# A minibinder for a Nonlabens hydroxymethyltransferase

Our target was 3-methyl-2-oxobutanoate hydroxymethyltransferase from Nonlabens, possibly just one domain of it. The site spanned strands, helices and loops, and the binder was a helical protein of 63 residues.

Target sequence: MSEKQKPAEAVRDFFDFFHKKDTVSMKLMMVDHIILNSLIISETKGRKIIHTPVDSFLKSIAQIPDSVSFEERLIQIKTTNSKDIATVNASYEFYMNEGFTHNGTNVFTLLYIDDKWKIASITDTRQYP

Starting binder: SVRKILKKLIENAKFGVPSAAGPYVVEQMKKNGASDKEVEEFKKLFDEAMKNPDVLIDILDEN

Modelled complex:
């Protein structure tokens, strides 16, 4: 008998796959028509929303050279869960070749489907040093 | 163009993927016949865009 996975555990599993560049497993954790977007904020130029197609995103990960190490290190995770819907706010620091590049926060929305949490959207704001 | 290549890299990625995929993009530019000057322009613009949201938005607004 498997126990019901927690939403935060699903998000941690997703990032474990990301760090391995296991895009097949990443896609299996997503709903069809997942929404991937980002907000860019400039005090001078205003704000811009980027919508990223899921297949383009997964392809870009697969193209990262094996010589490049990278980590989205989760710093603080906050979960709101109401039965079959959840949000996970995950603040992070991003490292490349063990050097800090930037931090930010991702907000995941998840739906409980077929006895597992699936990611319905990932929204972030991008902050750079 | 260098700006269009960078715009595509940014639009197609989330998280820190643009930073990690930059070397791949440079190698593809070279394979497609980009000059050393064009590669250097890309690297400089990439570094600026990753550090400055004004540059990033200017790139995203490029047609």
């Amino acid at each position: 008998m498997s126990e019901k996975q927690k939403p935060a555990e699903a998000v941690r599993d997703f990032f474990d796959f990301f760090h391995k560049k296991d895009t097949v497993s990443m896609k299996l954790m997503m709903v069809d028509h997942i929404i991937l977007n980002s907000l860019i904020i400039s005090e001078t130029k205003g704000r811009k929303i980027i919508h990223t197609p899921v297949d383009s995103f997964l392809k870009s990960i697969a193209q990262i050279p094996d010589s490049v190490s990278f980590e989205e290190r989760l710093i603080q995770i906050k979960t709101t869960n109401s039965k079959d819907i959840a949000t996970v706010n995950a603040s992070y620091e991003f490292y490349m070749n063990e050097g800090f590049t930037h931090n930010g926060t991702n907000v995941f929305t998840l739906l409980y489907i077929d006895d597992k949490w699936k990611i319905a959207s990932i929204t972030d704001t991008r902050q750079y040093p | 163009s260098v700006r269009k290549i960078l715009k595509k890299l940014i639009e197609n990625a989330k998280f820190g993927v643009p930073s990690a995929a930059g070397p791949y993009v440079v190698e593809q530019m070279k394979k497609n016949g980009a000059s050393d000057k064009e590669v250097e322009e890309f690297k400089k613009l990439f570094d600026e865009a990753m550090k400055n949201p004004d540059v990033l938005i200017d790139i995203l607004d490029e047609n």

All structures and binding effects here were computed, and only experiments could confirm them. At each step, a script swapped binder residues in the baseline, the best design so far.

## The two ends of the interface

We began with asparagine 12 to glutamine and alanine 20 to glutamate. Asn12 had lain against target Ser56 and hydrogen-bonded to the backbones of Phe57 and Ser60, while Ala20 touched target Ile64. The variant ranked lower and was dropped. It had no reliable pose; either a longer amide or a charge beside isoleucine might have been responsible.

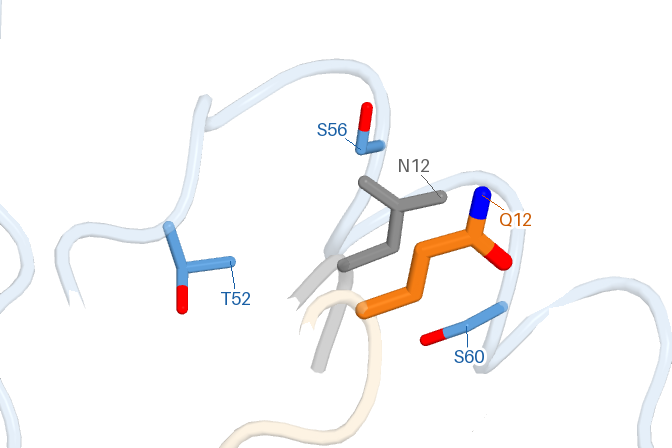
Asparagine 12 to glutamine near target Thr52, Ser56 and Ser60, with the old side chain gray, the new one orange and target residues blue. Here and below, any dashes link polar atoms that lie close in one sampled model; some don't hold up in repeat predictions, and the text doesn't count them.

Next came aspartate 58 to alanine and leucine 60 to alanine. Asp58 had formed a salt bridge with target Lys45, and Leu60 had rested on target Lys48 and Ile50. Predicted affinity was about unchanged, so the baseline stayed. The bridge and the Ile50 contact vanished, though Ala60 still reached Lys48. Apparently neither lost contact was essential.

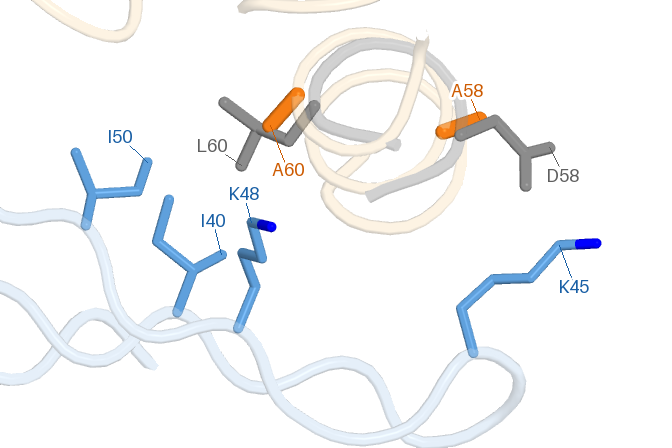
The alanine swaps at 58 and 60, with target Ile40, Lys45, Lys48 and Ile50.

## The loop and second helix

Step three changed alanine 13 to serine and serine 19 to leucine. Ala13 had only grazed the target, and Ser19 had touched target Met96. The predicted effect was positive, and both swaps were carried forward. Ser13 hydrogen-bonded to target Arg126 through backbone, while Leu19 spread across target Phe94, Met96 and Thr101. That largely nonpolar patch plausibly suited leucine, although the swaps were not separated.

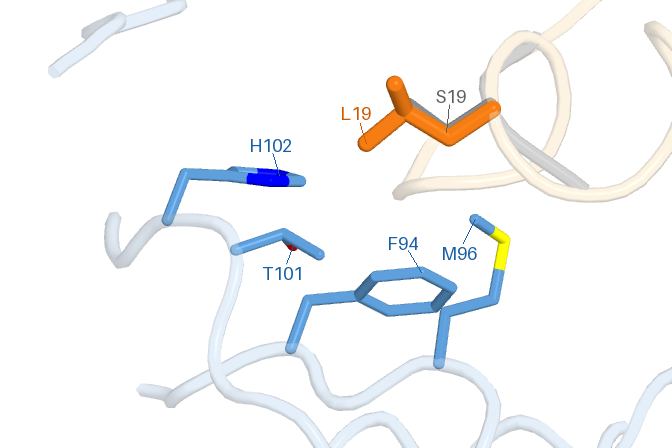
Serine 19 to leucine, with target Phe94, Met96, Thr101 and His102.

We then tried serine 13 to threonine, at that Arg126 bond, and proline 18 to valine, where there had been no lasting contact. This pair ranked higher and became the baseline. Thr13 kept the bond, and Val18 made no firm contact. Binder Val17 gained target Ile61, while Asn12 lost its bond to Phe57. The contacts offered no clear explanation.

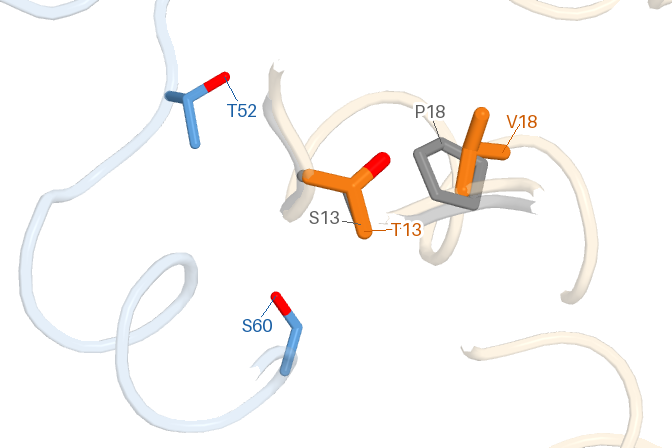
Serine 13 to threonine and proline 18 to valine, with target Thr52 and Ser60.

Step five reverted threonine 13 to serine and changed phenylalanine 15 to glutamine. Thr13 had held the Arg126 bond; Phe15 had nestled among target residues including Phe18, Phe57 and Ile122. Predicted affinity rose, and we kept both. Gln15 lay elsewhere, against target His102 and Arg126, and hydrogen-bonded to the backbone of target Gln127. Binder Asn12 regained its Phe57 bond. Giving up aromatic packing may have let the loop settle better.

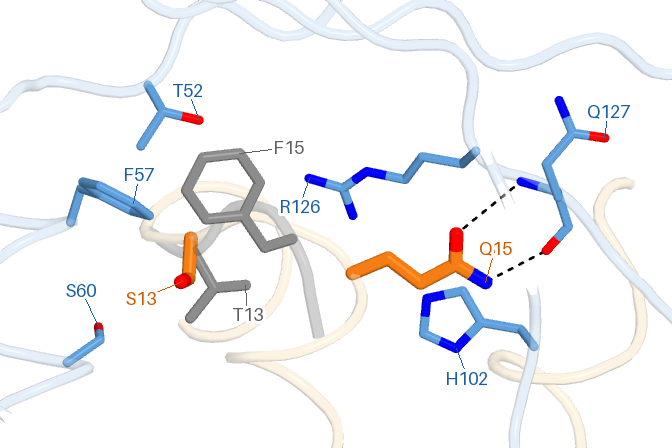
Phenylalanine 15 to glutamine and threonine 13 to serine, with the old binder overlaid on the new pose near target Phe57, His102, Arg126 and Gln127.

## Around the fourth helix and the loop

Step six combined valine 18 to alanine, tyrosine 24 to arginine and aspartate 54 to tryptophan. On the target, Val18 had brushed Arg126, Tyr24 had covered Gln63 and Pro65, and Asp54 had hydrogen-bonded to Ser42 beside Lys45. The variant ranked far lower and was discarded. Its placement was uncertain; losing the tyrosine ring or crowding a polar loop with tryptophan could have contributed.

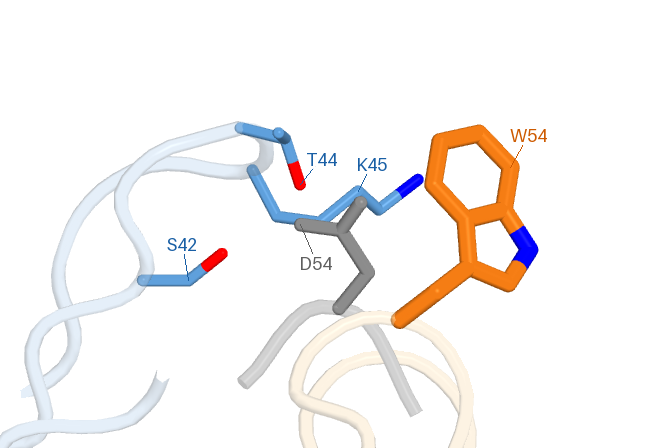
Aspartate 54 to tryptophan, with target Ser42, Thr44 and Lys45.

Then came asparagine 12 to serine, methionine 50 to glycine and proline 53 to tyrosine. Asn12 had bonded to target Phe57 and Ser60, Met50 had skimmed target Tyr128 and Pro129, and Pro53 had sat against target Ser42 and Tyr128. The predicted effect was strongly negative, leaving the baseline in place. No dependable pose emerged. Glycine might have loosened its helix, or tyrosine might have been too bulky.

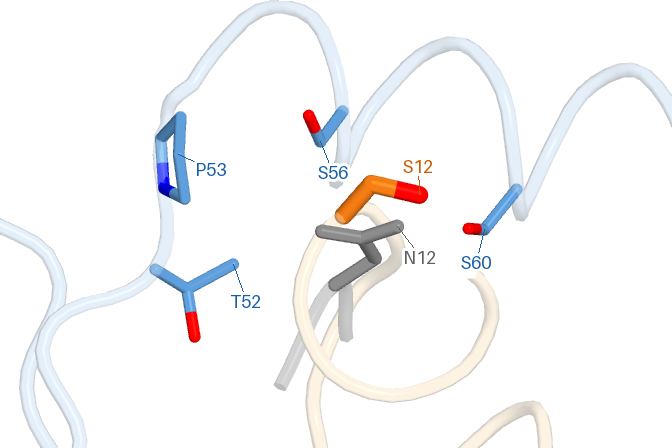
Asparagine 12 to serine, overlaid on the earlier pose, with target Thr52, Pro53, Ser56 and Ser60.

Step eight paired lysine 14 to isoleucine with aspartate 54 to serine. Lys14 had lain along target Leu36, Phe57 and Ile122, hydrogen-bonded to Asn37, Ser38 and Ile122, and formed a salt bridge with Asp124. Asp54 had bonded to target Ser42. Predicted affinity fell sharply, and we kept neither. Ile14 retained only Phe57, whereas Ser54 preserved its contacts and added target Thr44. Losing the lysine's charged tip was therefore the likelier cause.

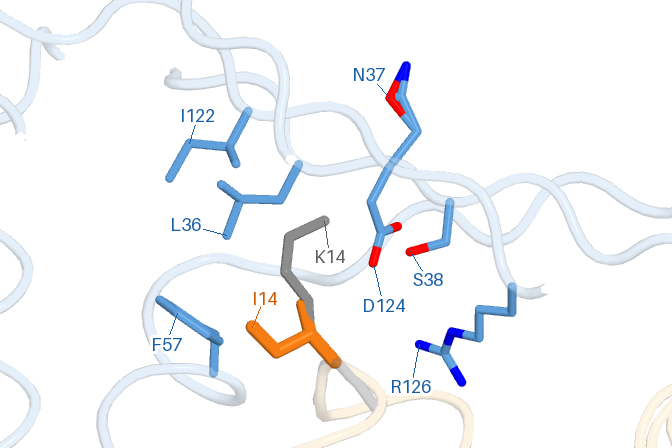
Lysine 14 to isoleucine, with target Leu36, Asn37, Ser38, Phe57, Ile122 and Asp124.

## Packing along the helices

Next we changed valine 17 to isoleucine and valine 18 to isoleucine. Val17 had fitted against target Phe18, Ser60 and Ile61; Val18 had hardly reached Arg126. The pair proved inferior by the score and was dropped. Ile17 added target Phe57 and Ile18 stayed peripheral, but binder Lys14 lost its bond to Ile122. Extra bulk may have nudged the loop.

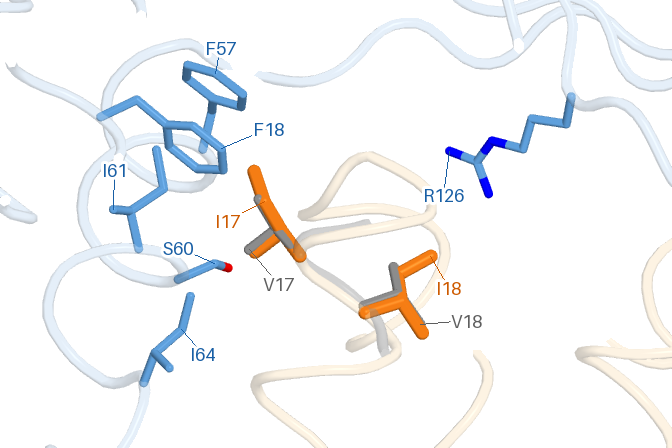
Valines 17 and 18 to isoleucine, with target Phe18, Phe57, Ser60, Ile61 and Arg126.

Step ten tried tyrosine 24 to glutamine and aspartate 61 to asparagine. Tyr24 had rested on target Gln63 and Pro65, and Asp61 had paired with target Lys48. These swaps were predicted to destabilize the complex, so the baseline held. Gln24 touched only Pro65, and Asn61 reduced the salt bridge to a hydrogen bond. Either loss could have mattered.

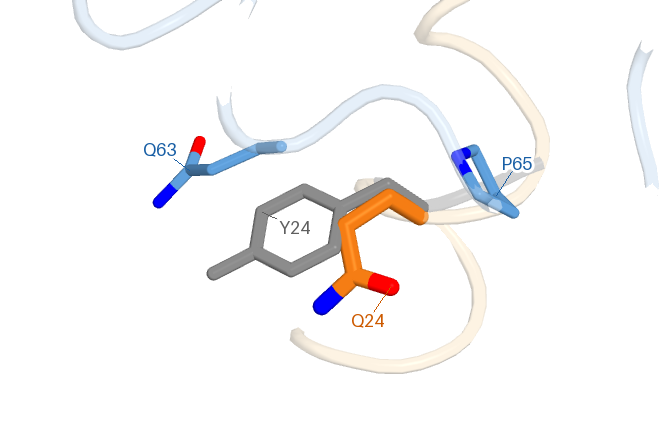
Tyrosine 24 to glutamine, with target Gln63 and Pro65.

We moved to leucine 56 to glutamate and leucine 60 to glutamine. Leu56 had contacted target Ile40 and Tyr128, and Leu60 target Lys48 and Ile50. This variant ranked much lower, lacked a credible pose and was set aside. Since alanine had been tolerated at 60, a charge at 56 against nonpolar surface seemed the stronger suspect.

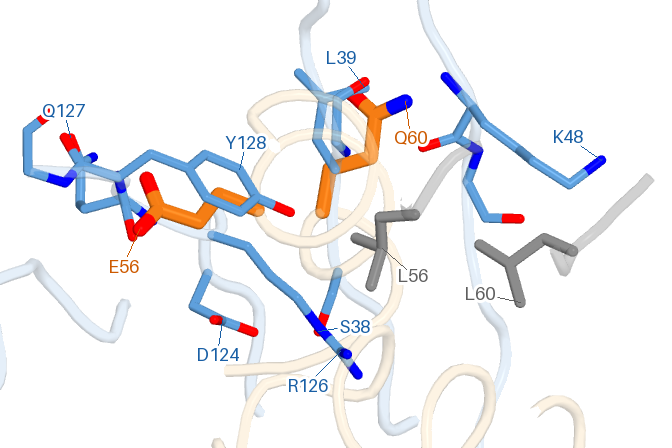
Leucine 56 to glutamate and leucine 60 to glutamine, overlaid on the earlier pose, with target Ile40, Lys48 and Tyr128.

Step twelve took valine 17 to glutamine and lysine 51 to aspartate. Val17 had sat among target Phe18, Ser60 and Ile61, while Lys51 only grazed target Tyr128 and Pro129. Predicted affinity fell steeply; neither swap survived. Asp51 remained marginal. Gln17 hydrogen-bonded to target Phe57 and Ser60 but left Phe18, and binder Asn12 and Lys14 each lost a bond. The new bonds apparently could not repay that disruption.

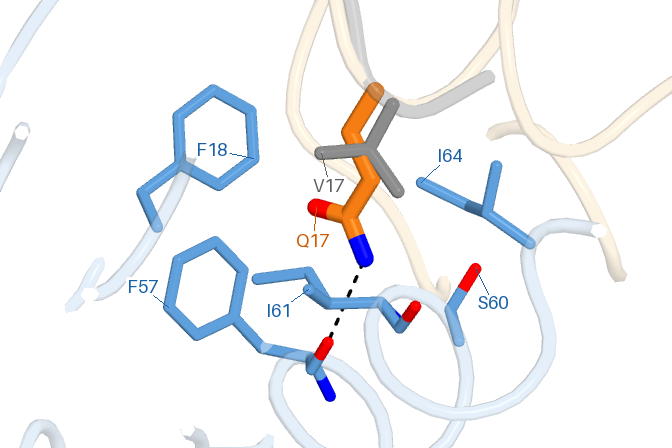
Valine 17 to glutamine, with target Phe18, Phe57, Ser60, Ile61 and Ile64.

## The surface around target Ile64

We next combined alanine 20 to serine with leucine 56 to glutamine. These had touched target Ile64, and target Ile40 and Tyr128, respectively. The design was far inferior by the score, and the baseline remained. No trustworthy pose was found. Both swaps put polar groups at nonpolar contacts, where shedding water was probably costly.

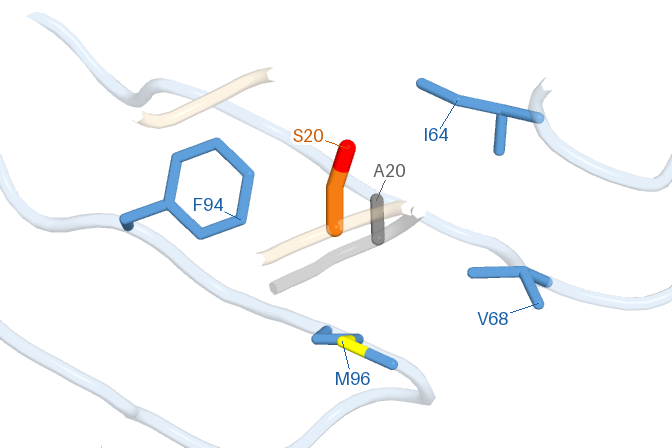
Alanine 20 to serine, overlaid on the earlier pose, with target Ile64, Val68, Phe94 and Met96.

Step fourteen tested valine 17 to glutamate, at the target's Phe18 patch, and alanine 20 to arginine, at its Ile64. The predicted effect was heavily negative, and both were rejected. Arg20 reached into target Phe18, Phe70 and Phe94 and formed a salt bridge with Glu72. However, Glu17 left Phe18, and binder Asn12 and Lys14 lost backbone-directed bonds. Burying charges among nonpolar residues likely outweighed the new bridge.

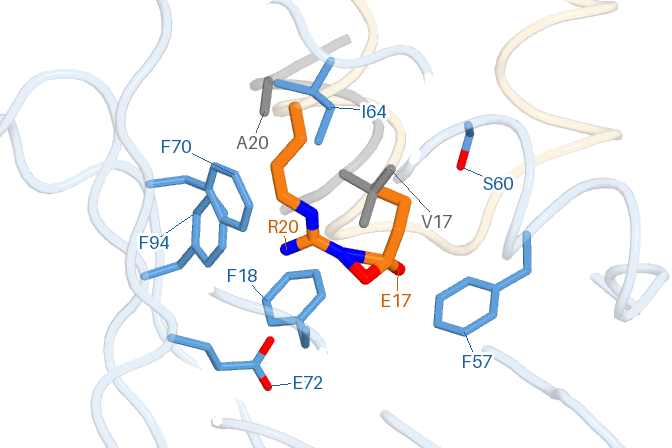
Valine 17 to glutamate and alanine 20 to arginine, with target Phe18, Phe57, Ile64, Phe70, Glu72 and Phe94.

Then we tried alanine 20 to tyrosine and alanine 49 to leucine. Ala20 had met target Ile64, and Ala49 had just brushed target Tyr128. Ranking far lower, this variant was dropped. Tyr20 lay on target Met96 and Thr101 instead, Leu49 found no stable partner, and binder Asn12 lost its Phe57 bond. The ring perhaps did not fit alanine's space.

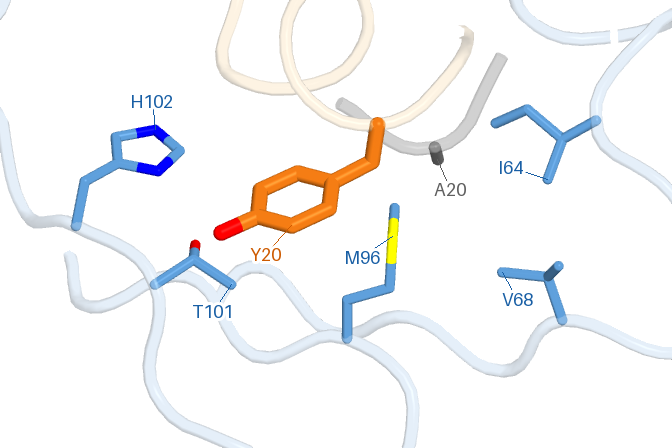
Alanine 20 to tyrosine, with target Ile64, Val68, Met96, Thr101 and His102.

## The first helix and the target's strands

Step sixteen brought asparagine 12 to serine, phenylalanine 46 to histidine and leucine 60 to methionine. Asn12 had engaged target Ser56, Phe57 and Ser60; Phe46 had no consistent contact; Leu60 had covered target Lys48 and Ile50. Together, the swaps were predicted to stabilize the complex, and all were kept. Ser12 hydrogen-bonded to Ser56, Phe57 and Ser60, Met60 preserved leucine's contacts, and His46 still made none. Binder Leu19 regained target Phe94 and Met96, though several backbone bonds disappeared elsewhere. Serine may have fitted more snugly, which would point to its companions as the trouble in step seven.

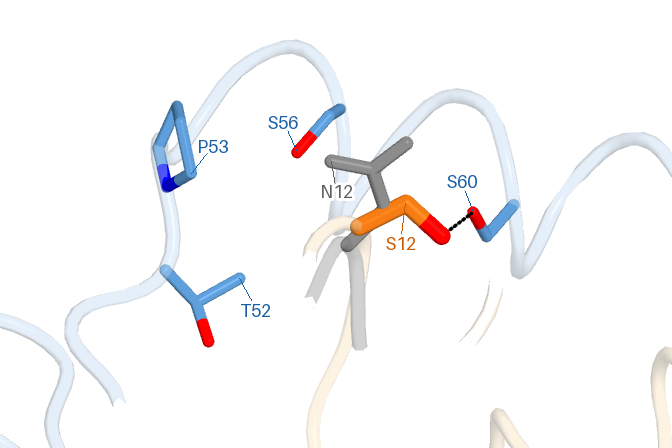
Asparagine 12 to serine, with target Thr52, Pro53, Ser56 and Ser60.

## What the target asks of a binder

That design was the overall best, ranking far above the start with a confidently predicted interface.

Final binder: SVRKILKKLIESSKQGVVLAAGPYVVEQMKKNGASDKEVEEFKKLHDEAMKNPDVLIDIMDEN

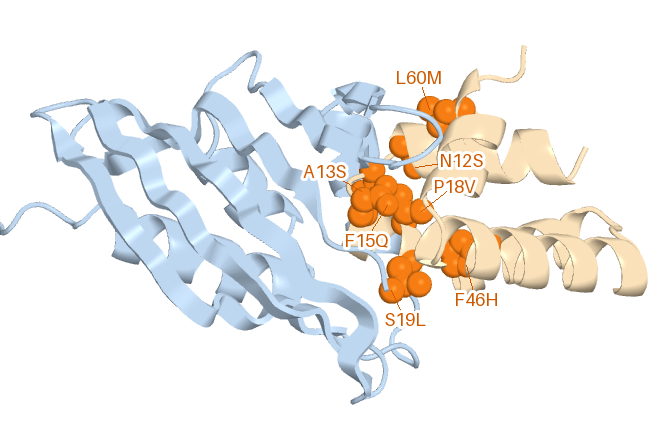
The final complex, with the target pale blue, the binder pale orange and side chains changed from the start as orange spheres.

Because swaps came in groups, the lessons for single positions were inferences. The predictions favored lysine at binder position 14, reaching target Ser38 and Asp124, flanked by small polar residues at 12 and 13 and glutamine at 15. Along the second helix they favored valine at 17 against target Phe18 and Ile61, leucine at 19 on Phe94 and Met96, alanine at 20 beside Ile64, and tyrosine at 24 over Gln63 and Pro65.

On the fourth helix, they favored leucine at 56 against target Ile40, a small hydrogen-bonding residue at 54 near Ser42, and aspartate at 61 facing Lys48. Positions 58 and 60 were more forgiving. They argued against removing the lysine at 14, placing polar or charged groups at 17, 20 or 56, and adding bulk at 17 or 20, even where that created new contacts.